Designing an antibody Fv against a RelE/ParE family toxin

The target was a bacterial toxin of the RelE/ParE family, part of a type II toxin-antitoxin system. The binder was an antibody Fv, whose heavy (HC) and light (LC) variable domains are each numbered sequentially here.

Target sequence: MKPVHFVGSSREDLRELPESVQETSGFQLFKVQQGKEPDDWKPMPTVGAGVQEIRVREASGAYRVFYVAKFQEAVYVLHVFEKRSQKTA

Starting binder: VH: EVQLVESGGGLVQPGGSLRLSCAASGFDISNRNMHWVRQAPGKGLEWVAYIDTSSGSTDYADSVKGRFTISADTSKNTAYLQMNSLRAEDTAVYYCARLVFVIGVDLFLFKMYWGQGTLVTVSS VL: DIQMTQSPSSLSASVGDRVTITCRASQDIYNALAWYQQKPGKAPKLLIYSADKLESGVPSRFSGSGSGTDFTLTISSLQPEDFATYYCQQVLKNPLTFGQGTKVEIK

Predicted complex (target, then binder):
Amino acid sequence: MKPVHFVGSSREDLRELPESVQETSGFQLFKVQQGKEPDDWKPMPTVGAGVQEIRVREASGAYRVFYVAKFQEAVYVLHVFEKRSQKTA
Amino acid sequence: EVQLVESGGGLVQPGGSLRLSCAASGFDISNRNMHWVRQAPGKGLEWVAYIDTSSGSTDYADSVKGRFTISADTSKNTAYLQMNSLRAEDTAVYYCARLVFVIGVDLFLFKMYWGQGTLVTVSS
Amino acid sequence: DIQMTQSPSSLSASVGDRVTITCRASQDIYNALAWYQQKPGKAPKLLIYSADKLESGVPSRFSGSGSGTDFTLTISSLQPEDFATYYCQQVLKNPLTFGQGTKVEIK
Repeated sequence: MKPVHFVGSSREDLRELPESVQETSGFQLFKVQQGKEPDDWKPMPTVGAGVQEIRVREASGAYRVFYVAKFQEAVYVLHVFEKRSQKTA
Repeated sequence: EVQLVESGGGLVQPGGSLRLSCAASGFDISNRNMHWVRQAPGKGLEWVAYIDTSSGSTDYADSVKGRFTISADTSKNTAYLQMNSLRAEDTAVYYCARLVFVIGVDLFLFKMYWGQGTLVTVSS
Repeated sequence: DIQMTQSPSSLSASVGDRVTITCRASQDIYNALAWYQQKPGKAPKLLIYSADKLESGVPSRFSGSGSGTDFTLTISSLQPEDFATYYCQQVLKNPLTFGQGTKVEIK
């Protein structure tokens, strides 16, 4: 199982989100650590080679976790944010 | 508060069937890991089944594969364990449990929450 | 499957004693280890999660340590209410597995 490494402010950004979003994101990243796919994801080649996006939707809003899992040593969490366009609907 | 309440236990004959329910309150079981764990009288704890409620993916202990089915109804906030072809060795208290993953300071935190259990007795 | 081996299977100790219980995983489980207390007729009660984090409401005399494959639960000053069976559990991957249990008896 690969460890998770948080890049830049991604750890702090995730911790500032609602606890339910942290739980859901944590479970999805845990699946990636085991070599499994998240439940709702897509590739993000415009961000970088091998970059993928976990998509999390809850009552509080829509959230995204960008990560790379292609490296042998770790899963890298690159960016975490709320997608505000869905929130304002 | 967060609660898991099991129900549906009872006395059943070998070869019979029984469905256990795990009613959750204080949280939504959507996108959660739900588990069943059992404990035979005077024995240790044995994991039984798992469901990822978001994908519907399941996993089972070898001792129950093909006989037990875990499921969830997110609209009722309830997980189920369907037990078929019951045997005397299935006699146990059955606990519903939820595994939580939370971001800590340096790494993920892993925390399991348990219900109070429901007794299943398989006897002639 | 990840096997969890607890030691000892039972022990007797006096009130005020320091008690240690060990748990060994058959492979690296990082910090994905929980400790439980169970009294007869009751559900397991979480004491320690993530190897060394004390659960809310659990007395500070309980502590956990270790990572990887070797883990320890410590009760720094045993109290009469600590008579129970203690279990370790790995939560890294299915099948989730438990130690055999350690029965603690108060002299």

The site on the toxin was largely helical, taking in Arg11, Leu14, Arg15 and much of the stretch from Ser20 to Gln34. Strands supplied Val4, Phe6, Arg57 and Glu58, and loops added Met1 and Asp39. Residues and swaps marked HC or LC belong to the binder, and all others to the toxin.

Each round made one swap in the incumbent, the best design up to that point. Every structure and outcome below was computed, and none was measured.

Round 1. With HC D106E, the binder was predicted to hold the target about as firmly as before. HC Asp106, in CDR-H3, had only grazed Arg11. Glutamate kept the negative charge and added reach, but the variant had no reliable pose, so it was unclear whether the longer side chain met the arginine. The starting design remained the incumbent.

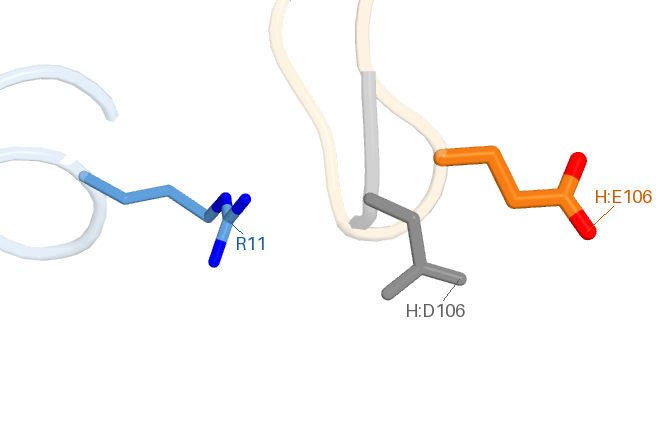
HC D106E beside Arg11, with the old side chain in gray, the new one in orange and target residues in blue. The close-ups each come from a single predicted structure, whose polar contacts are dashed; the description keeps to bonds found in a majority of the models.

Round 2. HC N31Q, in CDR-H1, strongly favored binding in the prediction. HC Asn31 had just brushed Thr24, whereas glutamine packed against it. Elsewhere, HC Arg32 gained a hydrogen bond to the Ser20 backbone, and the backbone of LC Leu92 gained one to Gln34. The extra methylene probably let a slim, polar side chain reach the toxin and helped the surrounding interface settle. The swap was carried forward.

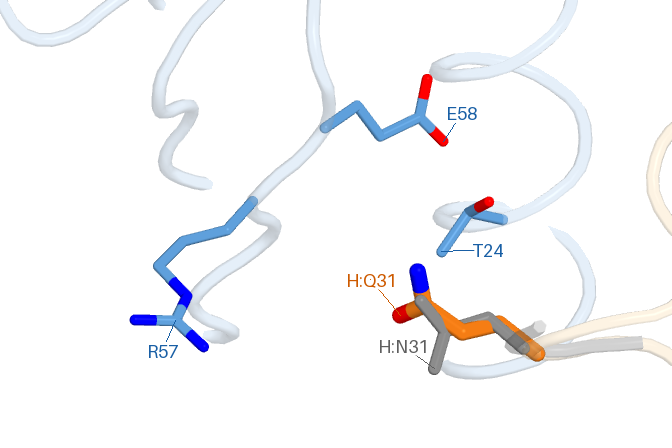
HC N31Q with the target's Thr24, Arg57 and Glu58.

Round 3. The HC F101S variant was set against the incumbent, and its predicted binding was far inferior. HC Phe101, in CDR-H3, had lain against Gly26, where the lack of a side chain leaves room for a ring to approach the helix. With serine, no pose could be assigned with confidence. A small, polar residue presumably left that surface uncovered, and the swap was dropped.

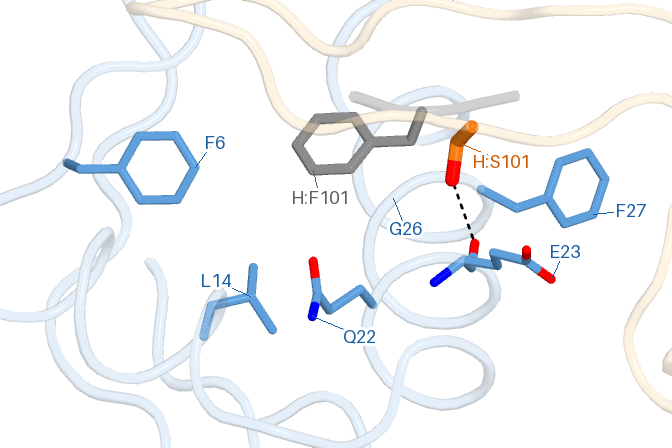
HC F101S with the target's Phe6, Leu14, Gln22, Glu23, Gly26 and Phe27.

Round 4. Introducing HC D52S gave much looser modelled binding. HC Asp52, in CDR-H2, had rested on Phe27 and formed a salt bridge with Lys31, while also sitting near the like charge of Asp39. Serine would remove both the attraction and the repulsion. The result suggested that the salt bridge mattered more, although the variant's pose was too uncertain to confirm this. The aspartate stayed.

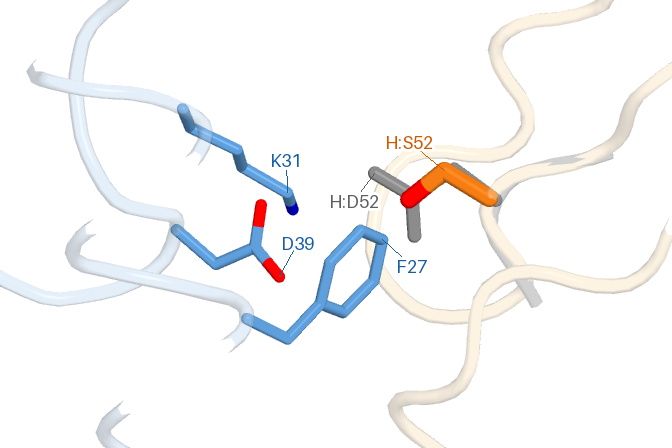
HC D52S laid onto the earlier design's pose, with the target's Phe27, Lys31 and Asp39.

Round 5. With HC R32Y, the binder was expected to hold the target far less firmly. HC Arg32, in CDR-H1, had packed along Glu23, formed a salt bridge with it, and hydrogen-bonded to Thr24 and the Ser20 backbone. The tyrosine variant yielded no dependable pose. A neutral ring with a single hydroxyl was probably a poor substitute for a charged group that can donate hydrogen bonds in several directions. The incumbent stood.

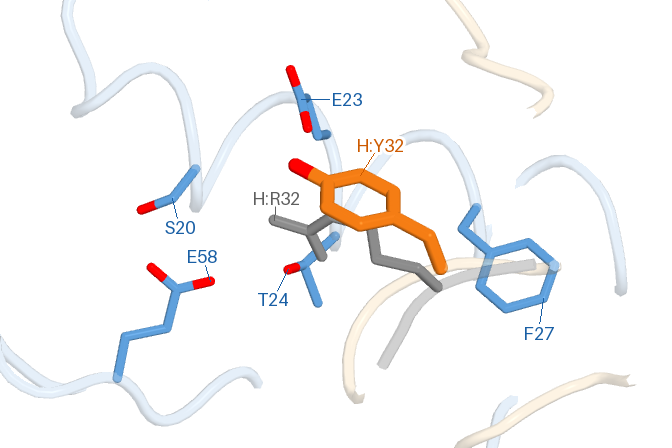
HC R32Y laid onto the earlier design's pose, with the target's Ser20, Glu23, Thr24, Phe27 and Glu58.

Round 6. HC I103L, in CDR-H3, favored binding in the model. HC Ile103 had packed against Phe6, Leu14, Arg15 and Gln22, with a backbone hydrogen bond to Arg15. Leucine preserved these contacts except that it traded Gln22 for Arg11, and HC Phe108 now reached Leu14 as well. Moving the branch point one carbon outward seemed to give a better fit to this patch of hydrophobic side chains and arginine stems. The variant, with HC Gln31 and HC Leu103, became the incumbent.

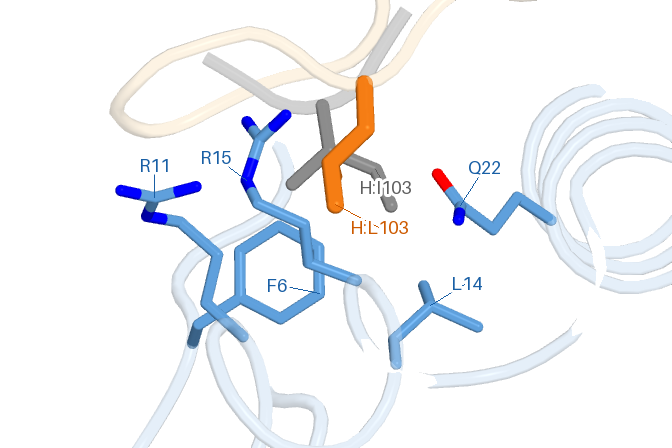
HC I103L with the target's Phe6, Arg11, Leu14, Arg15 and Gln22.

Round 7. Compared with the incumbent, the HC F101P variant showed far inferior predicted binding. HC Phe101 had covered Gly26, Phe27 and Phe30. Proline touched Glu23, Gly26 and Phe27 but missed Phe30, and the pose shifted. Packing was also lost between HC Asp52 and Phe27, HC Leu103 and Arg11, and LC Tyr30 and Met1. Taken with the serine result, this pointed to a need for a large hydrophobic side chain, so phenylalanine was retained.

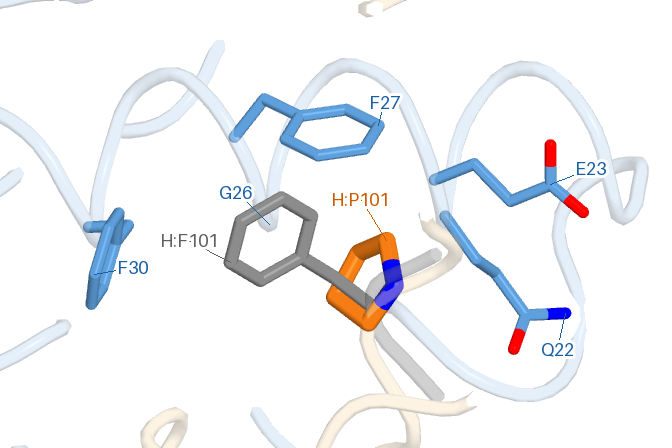
HC F101P with the target's Gln22, Glu23, Gly26, Phe27 and Phe30.

Round 8. When HC L103R was introduced, computed binding became much looser. Arginine packed only on Gln22, giving up the leucine's contacts with Phe6, Arg11, Leu14 and Arg15, including the backbone hydrogen bond. HC Phe108 came away from Phe6, Leu14 and Gly26, while HC Leu107 took up contacts with Val4, Phe6 and Leu29. A positive charge was likely unwelcome on a hydrophobic patch bordered by the toxin's own arginines. The swap was discarded.

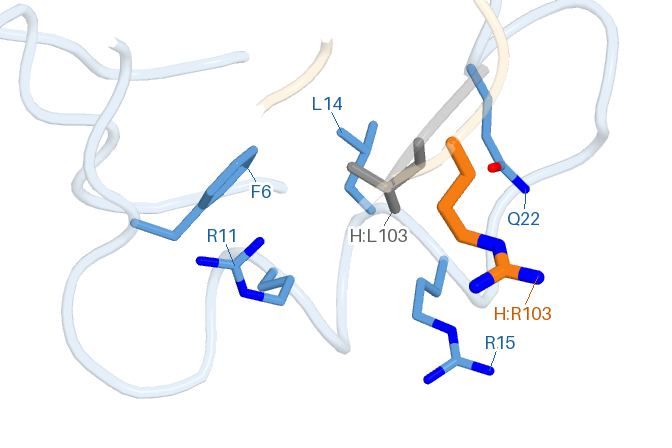
HC L103R with the target's Phe6, Arg11, Leu14, Arg15 and Gln22.

Round 9. With HC R98K, the modelled hold on the target was far weaker. HC Arg98, in CDR-H3, had formed a salt bridge with Glu23, and lysine formed one too, so the contacts did not explain the loss. Arginine's broader, planar charged group may have paired better with the carboxylate or supported the loop. It was kept.

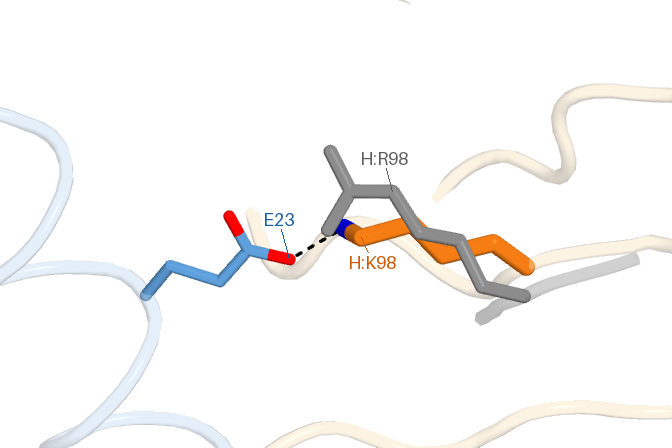
HC R98K with the target's Glu23.

Round 10. LC K93H, in CDR-L3, had a roughly neutral influence on predicted binding. LC Lys93 had made only glancing contact with Gln34, and histidine packed against it. The closer contact brought no clear gain, perhaps because it involved a polar residue at the edge of the site. The incumbent was unchanged.

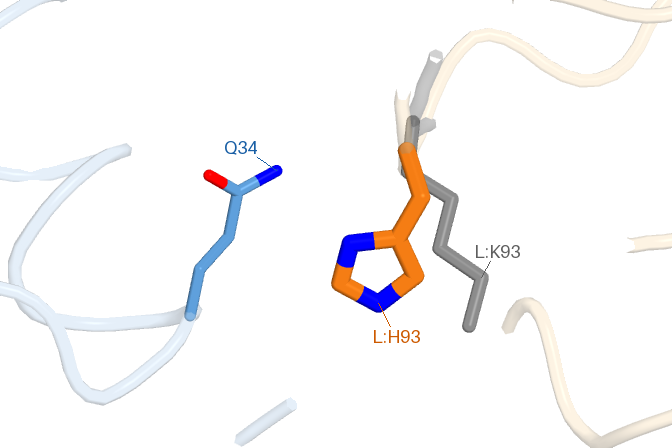
LC K93H with the target's Gln34.

Round 11. Set against the incumbent, the HC G104Y variant was inferior in computed binding. The backbone of HC Gly104, in CDR-H3, had hydrogen-bonded to Arg11. Tyrosine lost that bond and only skimmed Arg15, and the neighboring HC Leu103 no longer packed on Arg11. Glycine's small size and backbone freedom probably let this part of the loop lie close to the helix. The swap was not adopted.

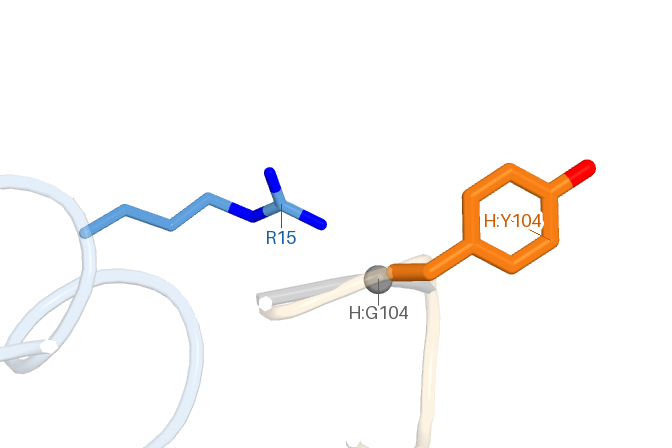
HC G104Y with the target's Arg15.

Round 12. Introducing HC F108P led to much looser predicted binding. HC Phe108, in CDR-H3, had nestled against Phe6, Leu14, Gly26 and Leu29, whereas proline merely brushed Val4 and Gln33. HC Phe101 lost Phe27 and Phe30, and HC Gln31 lost a hydrogen bond to the Arg57 backbone. New contacts from HC Ser54 to Lys31 and from HC Leu107 to Pro3 did not compensate. Proline probably both emptied a hydrophobic site and bent the loop, and it was rejected.

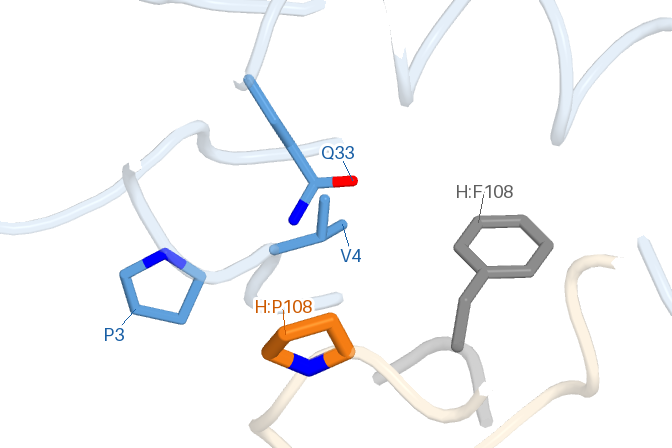
HC F108P, the old binder laid onto the new pose, with the target's Pro3, Val4 and Gln33.

Round 13. With LC L96Y, the binder was predicted to grip the target much less firmly. LC Leu96, in CDR-L3, had made no consistent contact with the toxin, and tyrosine scarcely reached Phe30. However, LC Tyr30 lost its packing and hydrogen bond with Met1. HC Gln31 gave up the Arg57 backbone for Phe27 and Gln28, and HC Ser54 also met Phe27. Such distant changes suggested that the bulkier ring had altered how the Fv sat on the toxin. Leucine stayed.

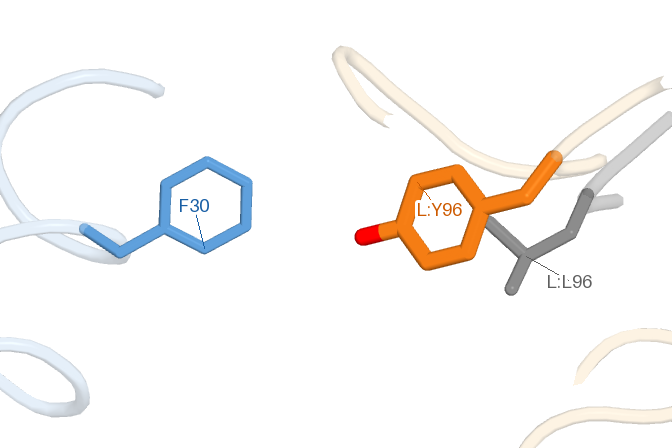
LC L96Y with the target's Phe30.

Round 14. HC Q31Y disfavored binding in the prediction. HC Gln31 had packed on Thr24 and hydrogen-bonded to the Arg57 backbone. Tyrosine came near Thr24, Phe27, Asp39 and Arg57 without engaging any of them well. Since the shorter asparagine had also done less well, the position appeared to suit glutamine's combination of reach, flexibility and an amide tip. The incumbent was kept.

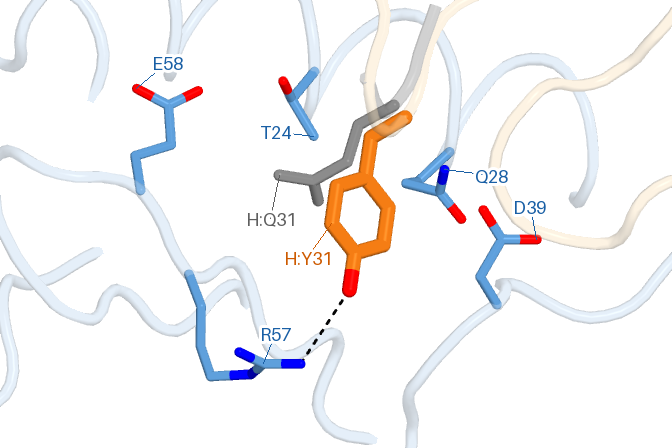
HC Q31Y with the target's Thr24, Gln28, Asp39, Arg57 and Glu58.

Round 15. The HC R98L variant was compared with the incumbent, and its modelled binding proved far inferior. Leucine could not replace the salt bridge to Glu23 and found no lasting contact of its own. CDR-H1 contacts changed too: HC Gln31 left Thr24 and Arg57 for Phe27 and Gln28, and HC Arg32 lost its bond to Ser20. Because lysine had also fared badly, the position seemed to need arginine's shape as well as its charge. The swap was set aside.

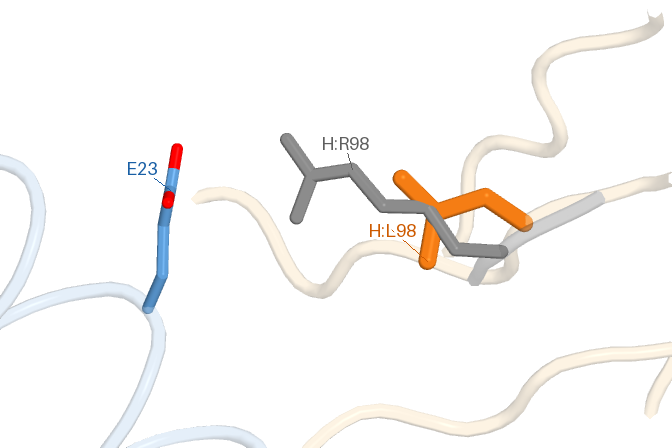
HC R98L with the target's Glu23.

Round 16. When LC A32F was introduced, the model showed tighter binding. LC Ala32, in CDR-L1, had had no persistent contact with the toxin, while phenylalanine packed against Met1 and Phe30. HC Phe110 lost its own contact with Phe30. The new ring apparently filled space that alanine could not, covering enough hydrophobic surface to outweigh that loss. The swap was carried forward.

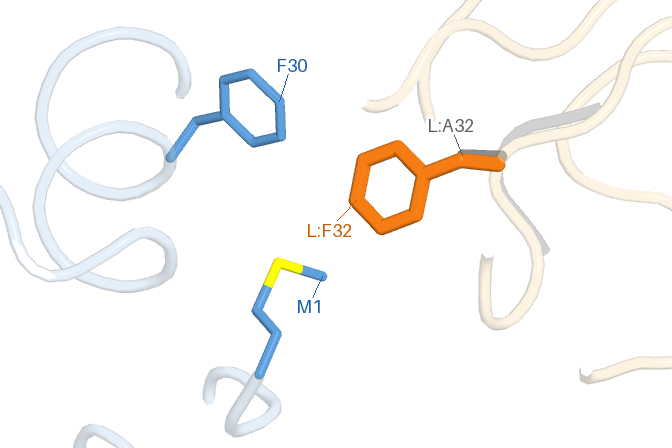
LC A32F with the target's Met1 and Phe30.

The best design overall combined HC N31Q + HC I103L + LC A32F. Its predicted binding was far better than the starting design's, and its interface was modelled with confidence.

Final binder: VH: EVQLVESGGGLVQPGGSLRLSCAASGFDISQRNMHWVRQAPGKGLEWVAYIDTSSGSTDYADSVKGRFTISADTSKNTAYLQMNSLRAEDTAVYYCARLVFVLGVDLFLFKMYWGQGTLVTVSS VL: DIQMTQSPSSLSASVGDRVTITCRASQDIYNFLAWYQQKPGKAPKLLIYSADKLESGVPSRFSGSGSGTDFTLTISSLQPEDFATYYCQQVLKNPLTFGQGTKVEIK

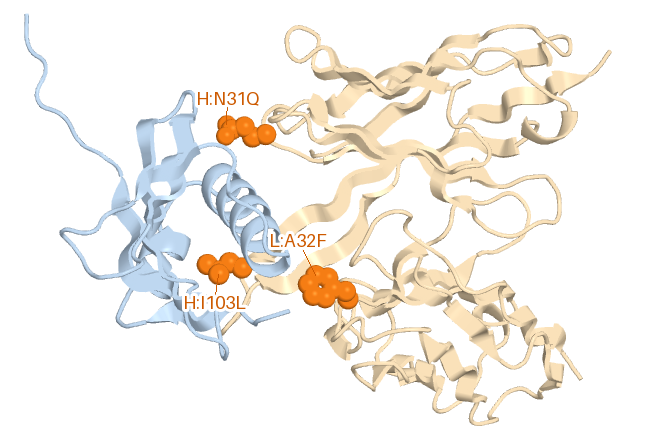
The whole final complex, with the target in pale blue, the binder in pale orange and side chains that differ from the start as orange spheres.

On the hydrophobic part of the site, the predictions favored large, nonpolar side chains. HC Phe101 covered Gly26, Phe27 and Phe30, and HC Phe108 lay against Phe6, Leu14, Gly26 and Leu29. Leucine was the best residue tried at HC 103, between Phe6, Leu14 and the toxin's Arg11 and Arg15. A ring at LC 32 bridged Met1 and Phe30, alongside LC Tyr30 and LC Leu92, which were never varied.

On the polar part, the predictions favored arginine at both HC 32 and HC 98 to pair with Glu23, aspartate at HC 52 to meet Lys31, and glutamine at HC 31 to reach Thr24 and the Arg57 backbone. Glycine was preferred to tyrosine at HC 104, where CDR-H3 passed Arg11.

The predictions argued against serine or proline at HC 101, proline at HC 108, a positive charge at HC 103, and removing the charges that faced Glu23 and Lys31. Even lysine was a poor stand-in for HC Arg98. Added bulk helped where it filled a hydrophobic gap, but tyrosine was disfavored at HC 31, HC 32, HC 104 and LC 96. The swaps tried at the lightly engaged HC 106 and LC 93 made little predicted difference.